Q: The target is a CDI immunity protein domain-containing protein from Bacillales: MLIDKQPVIQDFFSFLKSDLLDVLECLSNGEPWQDHMMGYELPEHSEENEFKEGIMIFINTSSYNEIIMKSTDFYDCLKEICVEFIGENPEQKDQVNLLIDKIKVVLNL

The starting nanobody is: DVQLVESGGGLVQAGGSLRLSCAASGFTFSGYSMYWGRQAPGKGREWVSGIKRDGNFTAYASSVKGRFTISRDNAKNTLYLQMNNLKPEDTALYYCARRTPSIGVANILEGAHWGQGTQVTVSS

The two are predicted to dock like this:
């Protein structure tokens, strides 16, 4: 559950909700995404040997923080935020669920 | 044999400016995000600024935002920090670092490759 994650992860997903559809679209295409404050990378976006699996997330609020998440943990946190978003935007439920299904394939889950 | 060599430090009066450089070798510089850190006497290491590998994302500690500018020249394998409107509290050993992330580790400063640093001293 998101509430049990490290602060950097909680902050990332809390702020992600305002850009959720754009992020889901980029993720579903296997593309990186970032704005002025935060973003993510997949291993194919990096030449770092230690980053061969998972997803790098980063966020700069009062301080800059980053972490590599396991793909399963990232996906579970993403689904939690999607449930909240659908609750606030029920007309977008089918679009969000379609993108989540594509993302599962992109993340090899 | 990753090497990071910082230069450009010195003594400067408050309100002054300095430009730090970090020469990188032993790895594909353009493939890595890079950052600057600093350590004041008797204090722990502090993250200062970071830049993604193509230069399209930069981030700053709140204490330096608006005064410091990070940049990189991938053709020259060099990282820069332009420091303007320097304050006595900016006095520290400044070092560049290559990001070396690990799964589940949130500390940006752990696991990084560090240079030896360049001293910046800001007099009042």
């Amino acid at each position: 559950m998101l509430i049990d994650k490290q602060p950097v992860i909680q902050d990332f997903f809390s702020f992600l909700k305002s850009d959720l559809l754009d992020v889901l679209e980029c993720l579903s295409n296997g593309e990186p995404w970032q704005d002025h404050m935060m973003g993510y990378e997949l291993p194919e976006h990096s030449e770092e040997n230690e980053f061969k699996e998972g997803i790098m997330i980063f966020i700069n609020t009062s301080s800059y923080n980053e972490i590599i998440m396991k793909s399963t943990d990232f996906y579970d946190c993403l689904k939690e935020i999607c449930v909240e978003f659908i609750g606030e935007n029920p007309e977008q439920k089918d679009q969000v669920n379609l993108l989540i299904d594509k993302i599962k394939v992109v993340l090899n889950l | 044999d990753v090497q990071l060599v910082e230069s450009g430090g010195g003594l400067v009066q408050a309100g002054g400016s300095l430009r730090l450089s970090c020469a990188a070798s032993g790895f594909t510089f353009s493939g890595y995000s890079m950052y600057w850190g600093r350590q004041a006497p008797g204090k722990g290491r502090e993250w200062v600024s970071g830049i993604k590998r193509d230069g399209n994302f930069t981030a700053y500690a709140s204490s330096v935002k608006g005064r410091f500018t990070i940049s990189r020249d991938n053709a020259k394998n060099t990282l820069y920090l332009q420091m303007n409107n320097l304050k006595p509290e900016d006095t520290a050993l400044y070092y560049c670092a290559r990001r070396t992330p690990s799964i589940g580790v949130a500390n940006i400063l752990e696991g990084a490759h560090w240079g030896q640093g360049t001293q910046v001293t800001v007099s009042s």

Where do they meet?

A: On target strands and neighboring acidic loops. The binder covers the target's hydrophobic Met56, Phe58, Tyr64 and Ile68, and reaches its Glu48, Glu50 and Glu66. Numbering is sequential along each chain, with no antibody scheme. All structures and binding changes here are computed, not measured.

Q: Each variant mutates the baseline, the best binder so far. Would p.Gly104Ala leave binding unaffected?

A: No, predicted binding drops. The backbone of Gly104 in CDR3 hydrogen-bonds to target Gln6 and Ile68. The variant cannot be placed reliably, but a side chain may disturb that close fit.

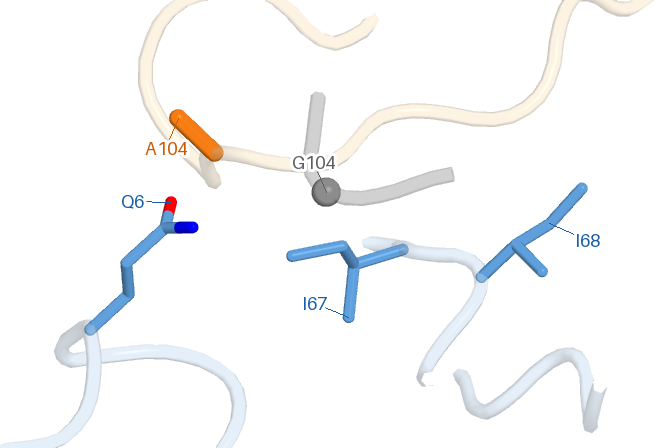
p.Gly104Ala overlaid on the baseline pose near target Gln6 and Ile68, with the old residue gray, the new orange and the target blue. Throughout, dashed lines are the polar contacts of just the one model drawn; the discussion ignores those that don't recur across predictions.

Q: Does p.Asn56Ser with p.Ile103Ser strengthen binding?

A: No, modelled binding weakens, leaving the pose uncertain. Asn56 in CDR2 only grazes target Gln34, while Ile103 in CDR3 rests against target Glu53 and Ile68. Losing that packing is plausible, though neither mutation is isolated.

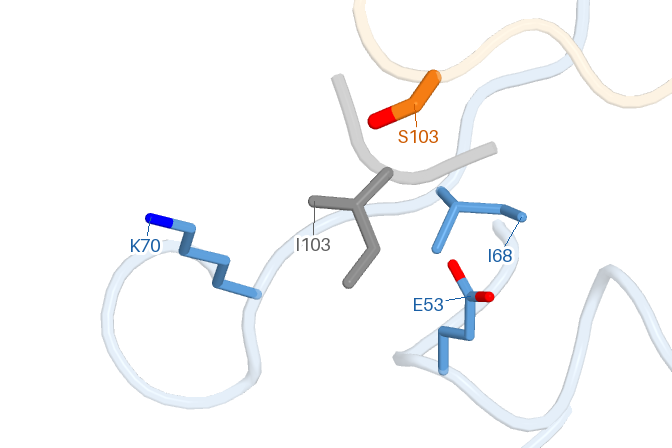
p.Ile103Ser beside target Glu53, Ile68 and Lys70.

Q: Is p.Gly31Lys with p.Ile103Pro an upgrade or a downgrade?

A: A predicted downgrade, with no dependable structure. Gly31 in CDR1 skims target Ser46 and Glu48. Lysine could crowd that loop despite its suitable charge, or proline could distort CDR3 beside target Ile68.

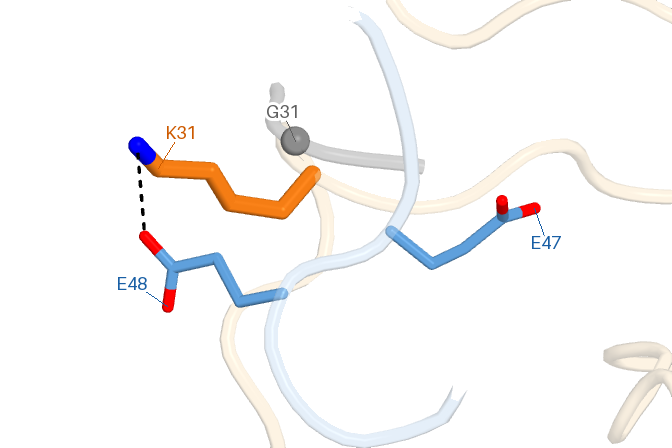
p.Gly31Lys near target Glu47 and Glu48.

Q: Are p.Gly104Leu and p.Ala106Val likely to reinforce the interaction?

A: No, they are expected to undermine it severely. Both add bulk where CDR3 runs along target Ile67 and Ile68. Crowding is possible, but the new contacts are unknown and the blame cannot be divided.

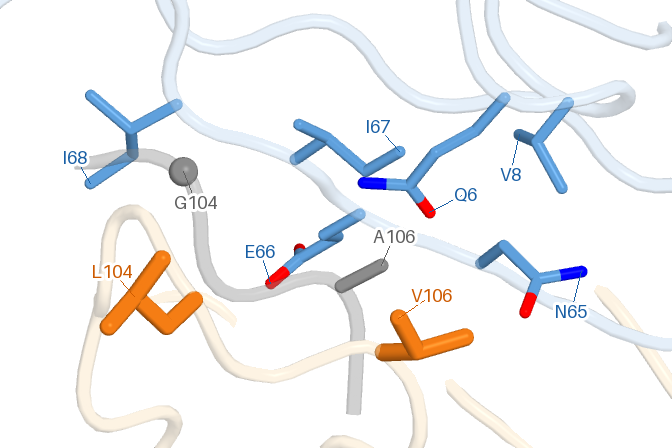
p.Gly104Leu and p.Ala106Val near target Gln6, Ile67 and Ile68.

Q: Would binding stay the same with p.Arg99Met?

A: No, it falls sharply in the prediction. Arg99 in CDR3 lies against target Met56 and forms a salt bridge with target Glu66. Methionine is long but neutral, so the charge probably matters, though its placement is unresolved.

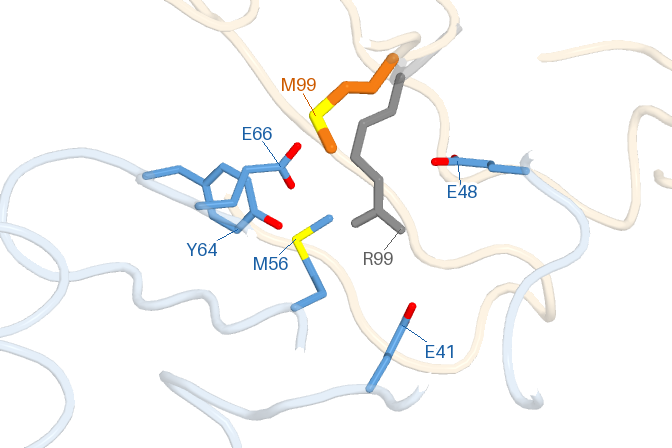
p.Arg99Met overlaid on the baseline pose near target Met56 and Glu66.

Q: Do p.Phe57Asn and p.Ile108Ser bring stronger binding?

A: No, computed binding weakens and no clear pose emerges. Phe57 in CDR2 contacts target Met37, Phe58 and Tyr64, and Ile108 in CDR3 shares that tyrosine. Smaller polar residues presumably cover this hydrophobic patch poorly.

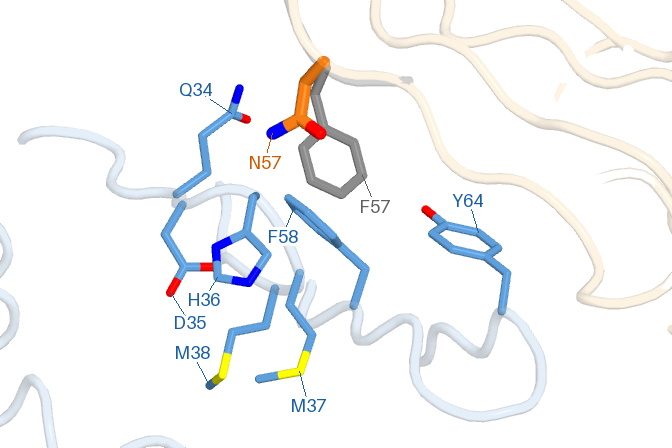
p.Phe57Asn overlaid on the baseline pose near target Met37, Phe58 and Tyr64.

Q: Is p.Ser33Trp a step up or down?

A: A large predicted step up, and it becomes the baseline. Ser33 in CDR1 has no consistent partner, whereas tryptophan spreads across target Glu41, Met56 and Phe58, apparently filling vacant space.

Its surroundings adjust too. Binder Lys52 leaves target Phe58 and hydrogen-bonds to target Gln34, and binder Pro101 releases target Met56. Binder Arg53 gains a hydrogen bond to target Ser46, and binder Arg98 a salt bridge to target Glu50.

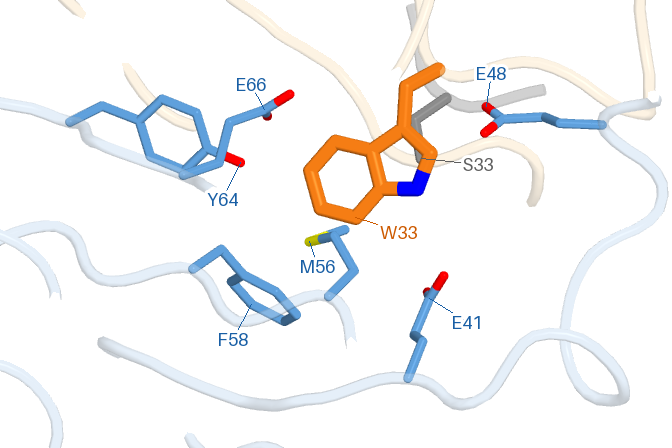
p.Ser33Trp beside target Glu41, Met56 and Phe58.

Q: Is p.Phe57Ile likely to reinforce this interface?

A: No, the model has it greatly weakened and cannot settle on a pose. Isoleucine is still hydrophobic, which suggests that target Met37, Phe58 and Tyr64 prefer the reach and flat face of a ring.

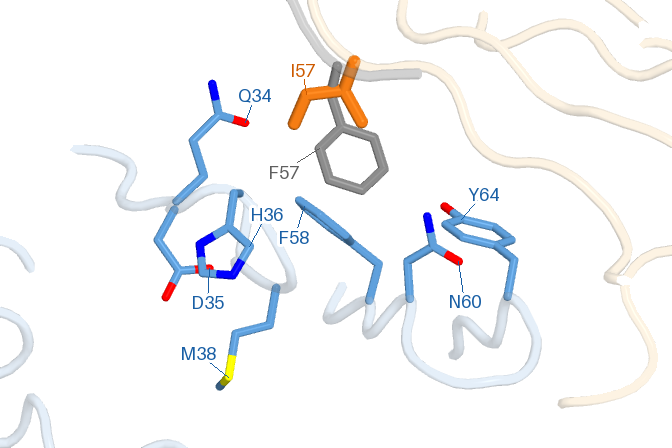
p.Phe57Ile near target Phe58, Asn60 and Tyr64.

Q: Would p.Gly104Glu with p.Val105Thr leave binding as it is?

A: No, predicted binding declines. Binder Glu104 keeps the backbone bond to target Ile68, but loses the one to Gln6 and sits near target Asp73, which may repel it. Binder Thr105, like valine, only brushes target Glu66 and Ile67. Elsewhere, binder Phe57 gains target His36, while binder Arg53 loses its bond to target Ser46 and binder Ile103 leaves target Glu53.

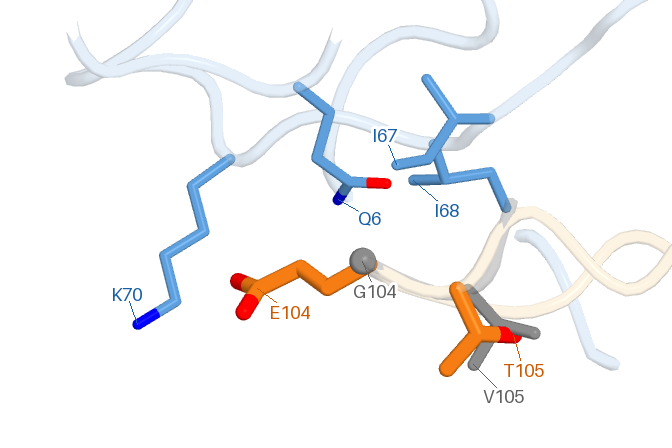
p.Gly104Glu and p.Val105Thr near target Gln6, Ile67 and Ile68.

Q: Does p.Arg53Glu bind more strongly than the baseline?

A: No, far more weakly by prediction. Arg53 in CDR2 forms salt bridges with target Glu41 and Glu48 and hydrogen-bonds to target Ser46. The variant's geometry is uncertain, but reversing the charge probably turns attraction into repulsion.

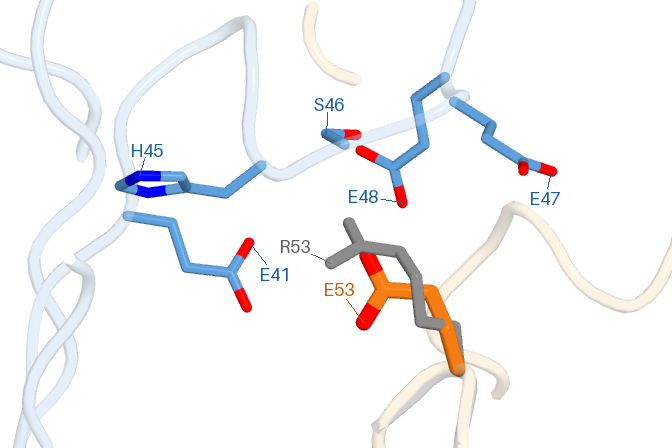
p.Arg53Glu overlaid on the baseline pose near target Glu41, Ser46 and Glu48.

Q: Is p.Tyr35Phe an upgrade or a downgrade?

A: A modelled downgrade. Binder Tyr35 hydrogen-bonds to target Glu66, while phenylalanine makes no lasting contact, so the hydroxyl seems to be what counts. The bond from binder Arg53 to target Ser46 also disappears.

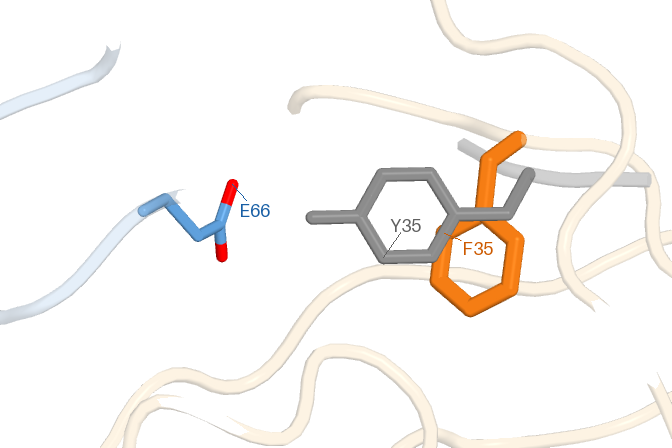
p.Tyr35Phe beside target Glu66.

Q: Should p.Trp33Tyr reinforce the interaction?

A: No, a large loss is expected, with no trustworthy pose. Tyrosine's single ring may be unable to span target Glu41, Met56 and Phe58 as tryptophan's fused rings do.

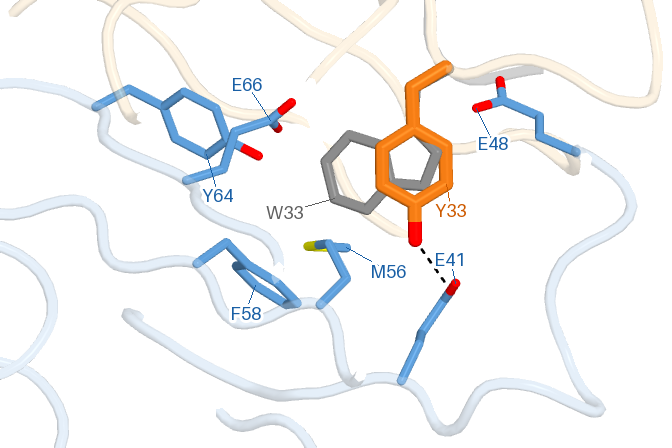
p.Trp33Tyr near target Glu41, Met56 and Phe58.

Q: Is binding indifferent to p.Ile103Arg?

A: No, computed binding drops steeply. The isoleucine touches target Glu53 and Ile68, and arginine finds no reliable placement despite the nearby acid. Together with the serine and proline variants, this suggests a preference for branched hydrophobic packing.

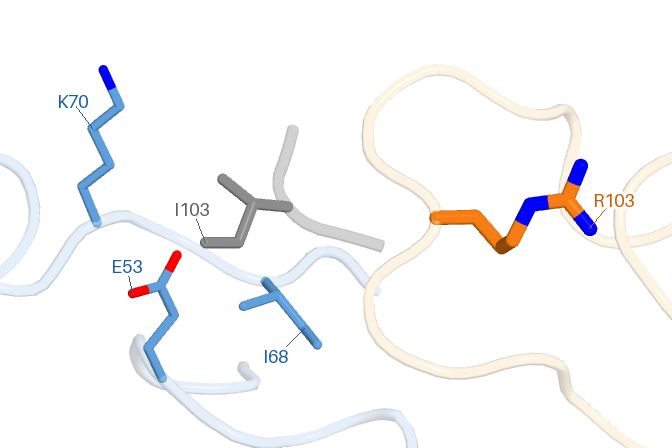
p.Ile103Arg overlaid on the baseline pose near target Glu53, Ile68 and Lys70.

Q: Does p.Asn56Ser with p.Pro101Gly give stronger binding?

A: Yes, stronger binding is predicted, and both join the baseline. Binder Ser56 hydrogen-bonds to target Gln34 through backbone and side chain, where asparagine hardly touches it. In CDR3, Gly101 gives up proline's packing against target Glu48, Glu50 and Ile68. Meanwhile, binder Arg99 settles onto target Glu48 and Ile68, and binder Tyr32 bonds to the backbone of target Glu47.

Glycine may let the loop adjust, but neither mutation can be credited alone.

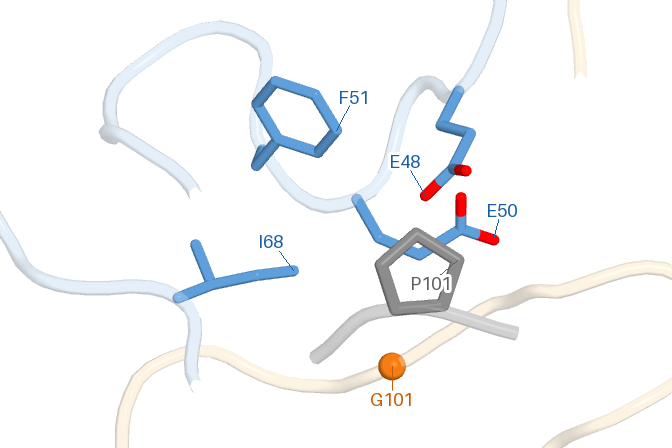
p.Pro101Gly near target Glu48, Glu50 and Ile68.

Q: Is p.Lys52Thr a gain or a loss?

A: A heavy predicted loss. Lys52 in CDR2 lies along target Gln34 and hydrogen-bonds to it. Threonine is probably too short to do so, though there is no firm structure to check.

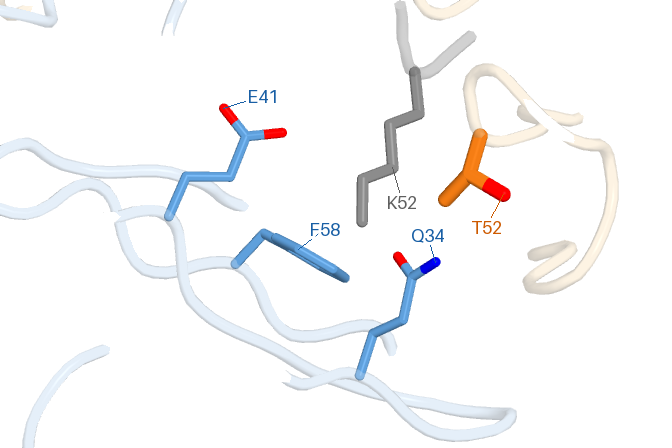
p.Lys52Thr near target Gln34, Glu41 and Phe58.

Q: Are p.Val105Ile and p.Ala106Gly likely to reinforce binding?

A: No, they are predicted to undermine it badly. Both original CDR3 residues touch the target only lightly. Binder Ile105 gains packing against target Gln6 and Ile67, and binder Gly106 stays marginal. However, binder Tyr32 loses its bond to target Glu47, and binder Arg99 its packing against target Glu48 and Ile68. Either mutation may shift the loop at a cost greater than the local gain.

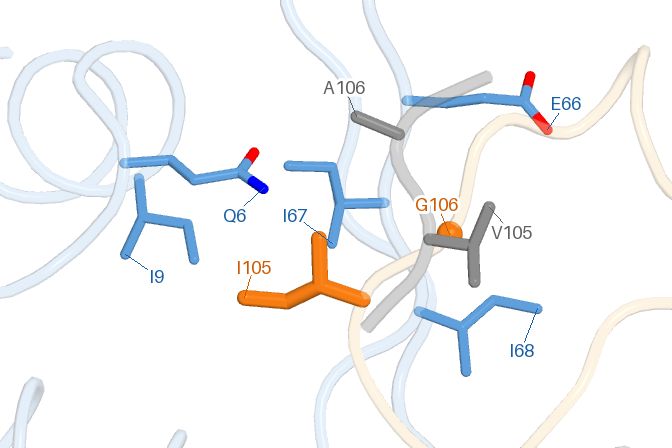
p.Val105Ile and p.Ala106Gly near target Gln6, Glu66 and Ile67.

Q: Which design ranks highest overall?

A: The one carrying p.Ser33Trp, p.Asn56Ser and p.Pro101Gly. It is predicted to bind far better than the start, with a confidently modelled interface. Its sequence is: DVQLVESGGGLVQAGGSLRLSCAASGFTFSGYWMYWGRQAPGKGREWVSGIKRDGSFTAYASSVKGRFTISRDNAKNTLYLQMNNLKPEDTALYYCARRTGSIGVANILEGAHWGQGTQVTVSS

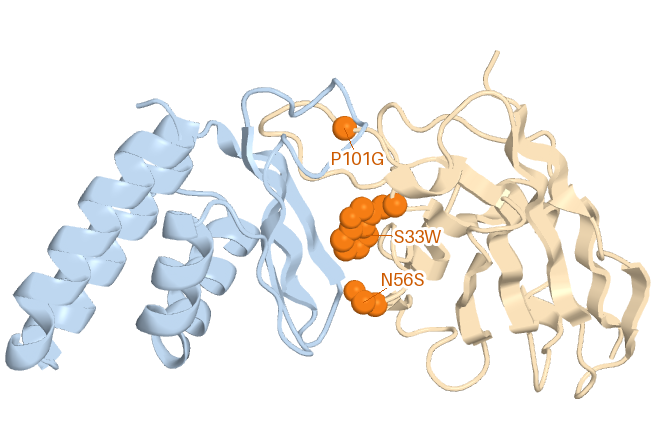
The final complex, with the target pale blue, the binder pale orange and the side chains that differ from the start as orange spheres.

Q: What does this target want from a binder?

A: The predictions favor aromatic cover for its strands: binder Trp33 over target Met56 and Phe58, and binder Phe57 over target Met37, Phe58 and Tyr64. Binder Ile103 and Ile108 add packing on target Ile68 and Tyr64, respectively.

Around that core, they favor positive charges and hydrogen-bond donors. Binder Arg53 pairs with target Glu41, Arg99 with target Glu48 and Glu66, and Tyr35 with target Glu66. Binder Lys52 and Ser56 hold target Gln34, the serine being favored in combination with Gly101. Glycine suits binder position 104, where the backbone makes the bonds.

They argue against shrinking those aromatics, removing or reversing the positive charges, replacing Ile103, or altering the binder's 104–106 stretch, even when that adds a local contact.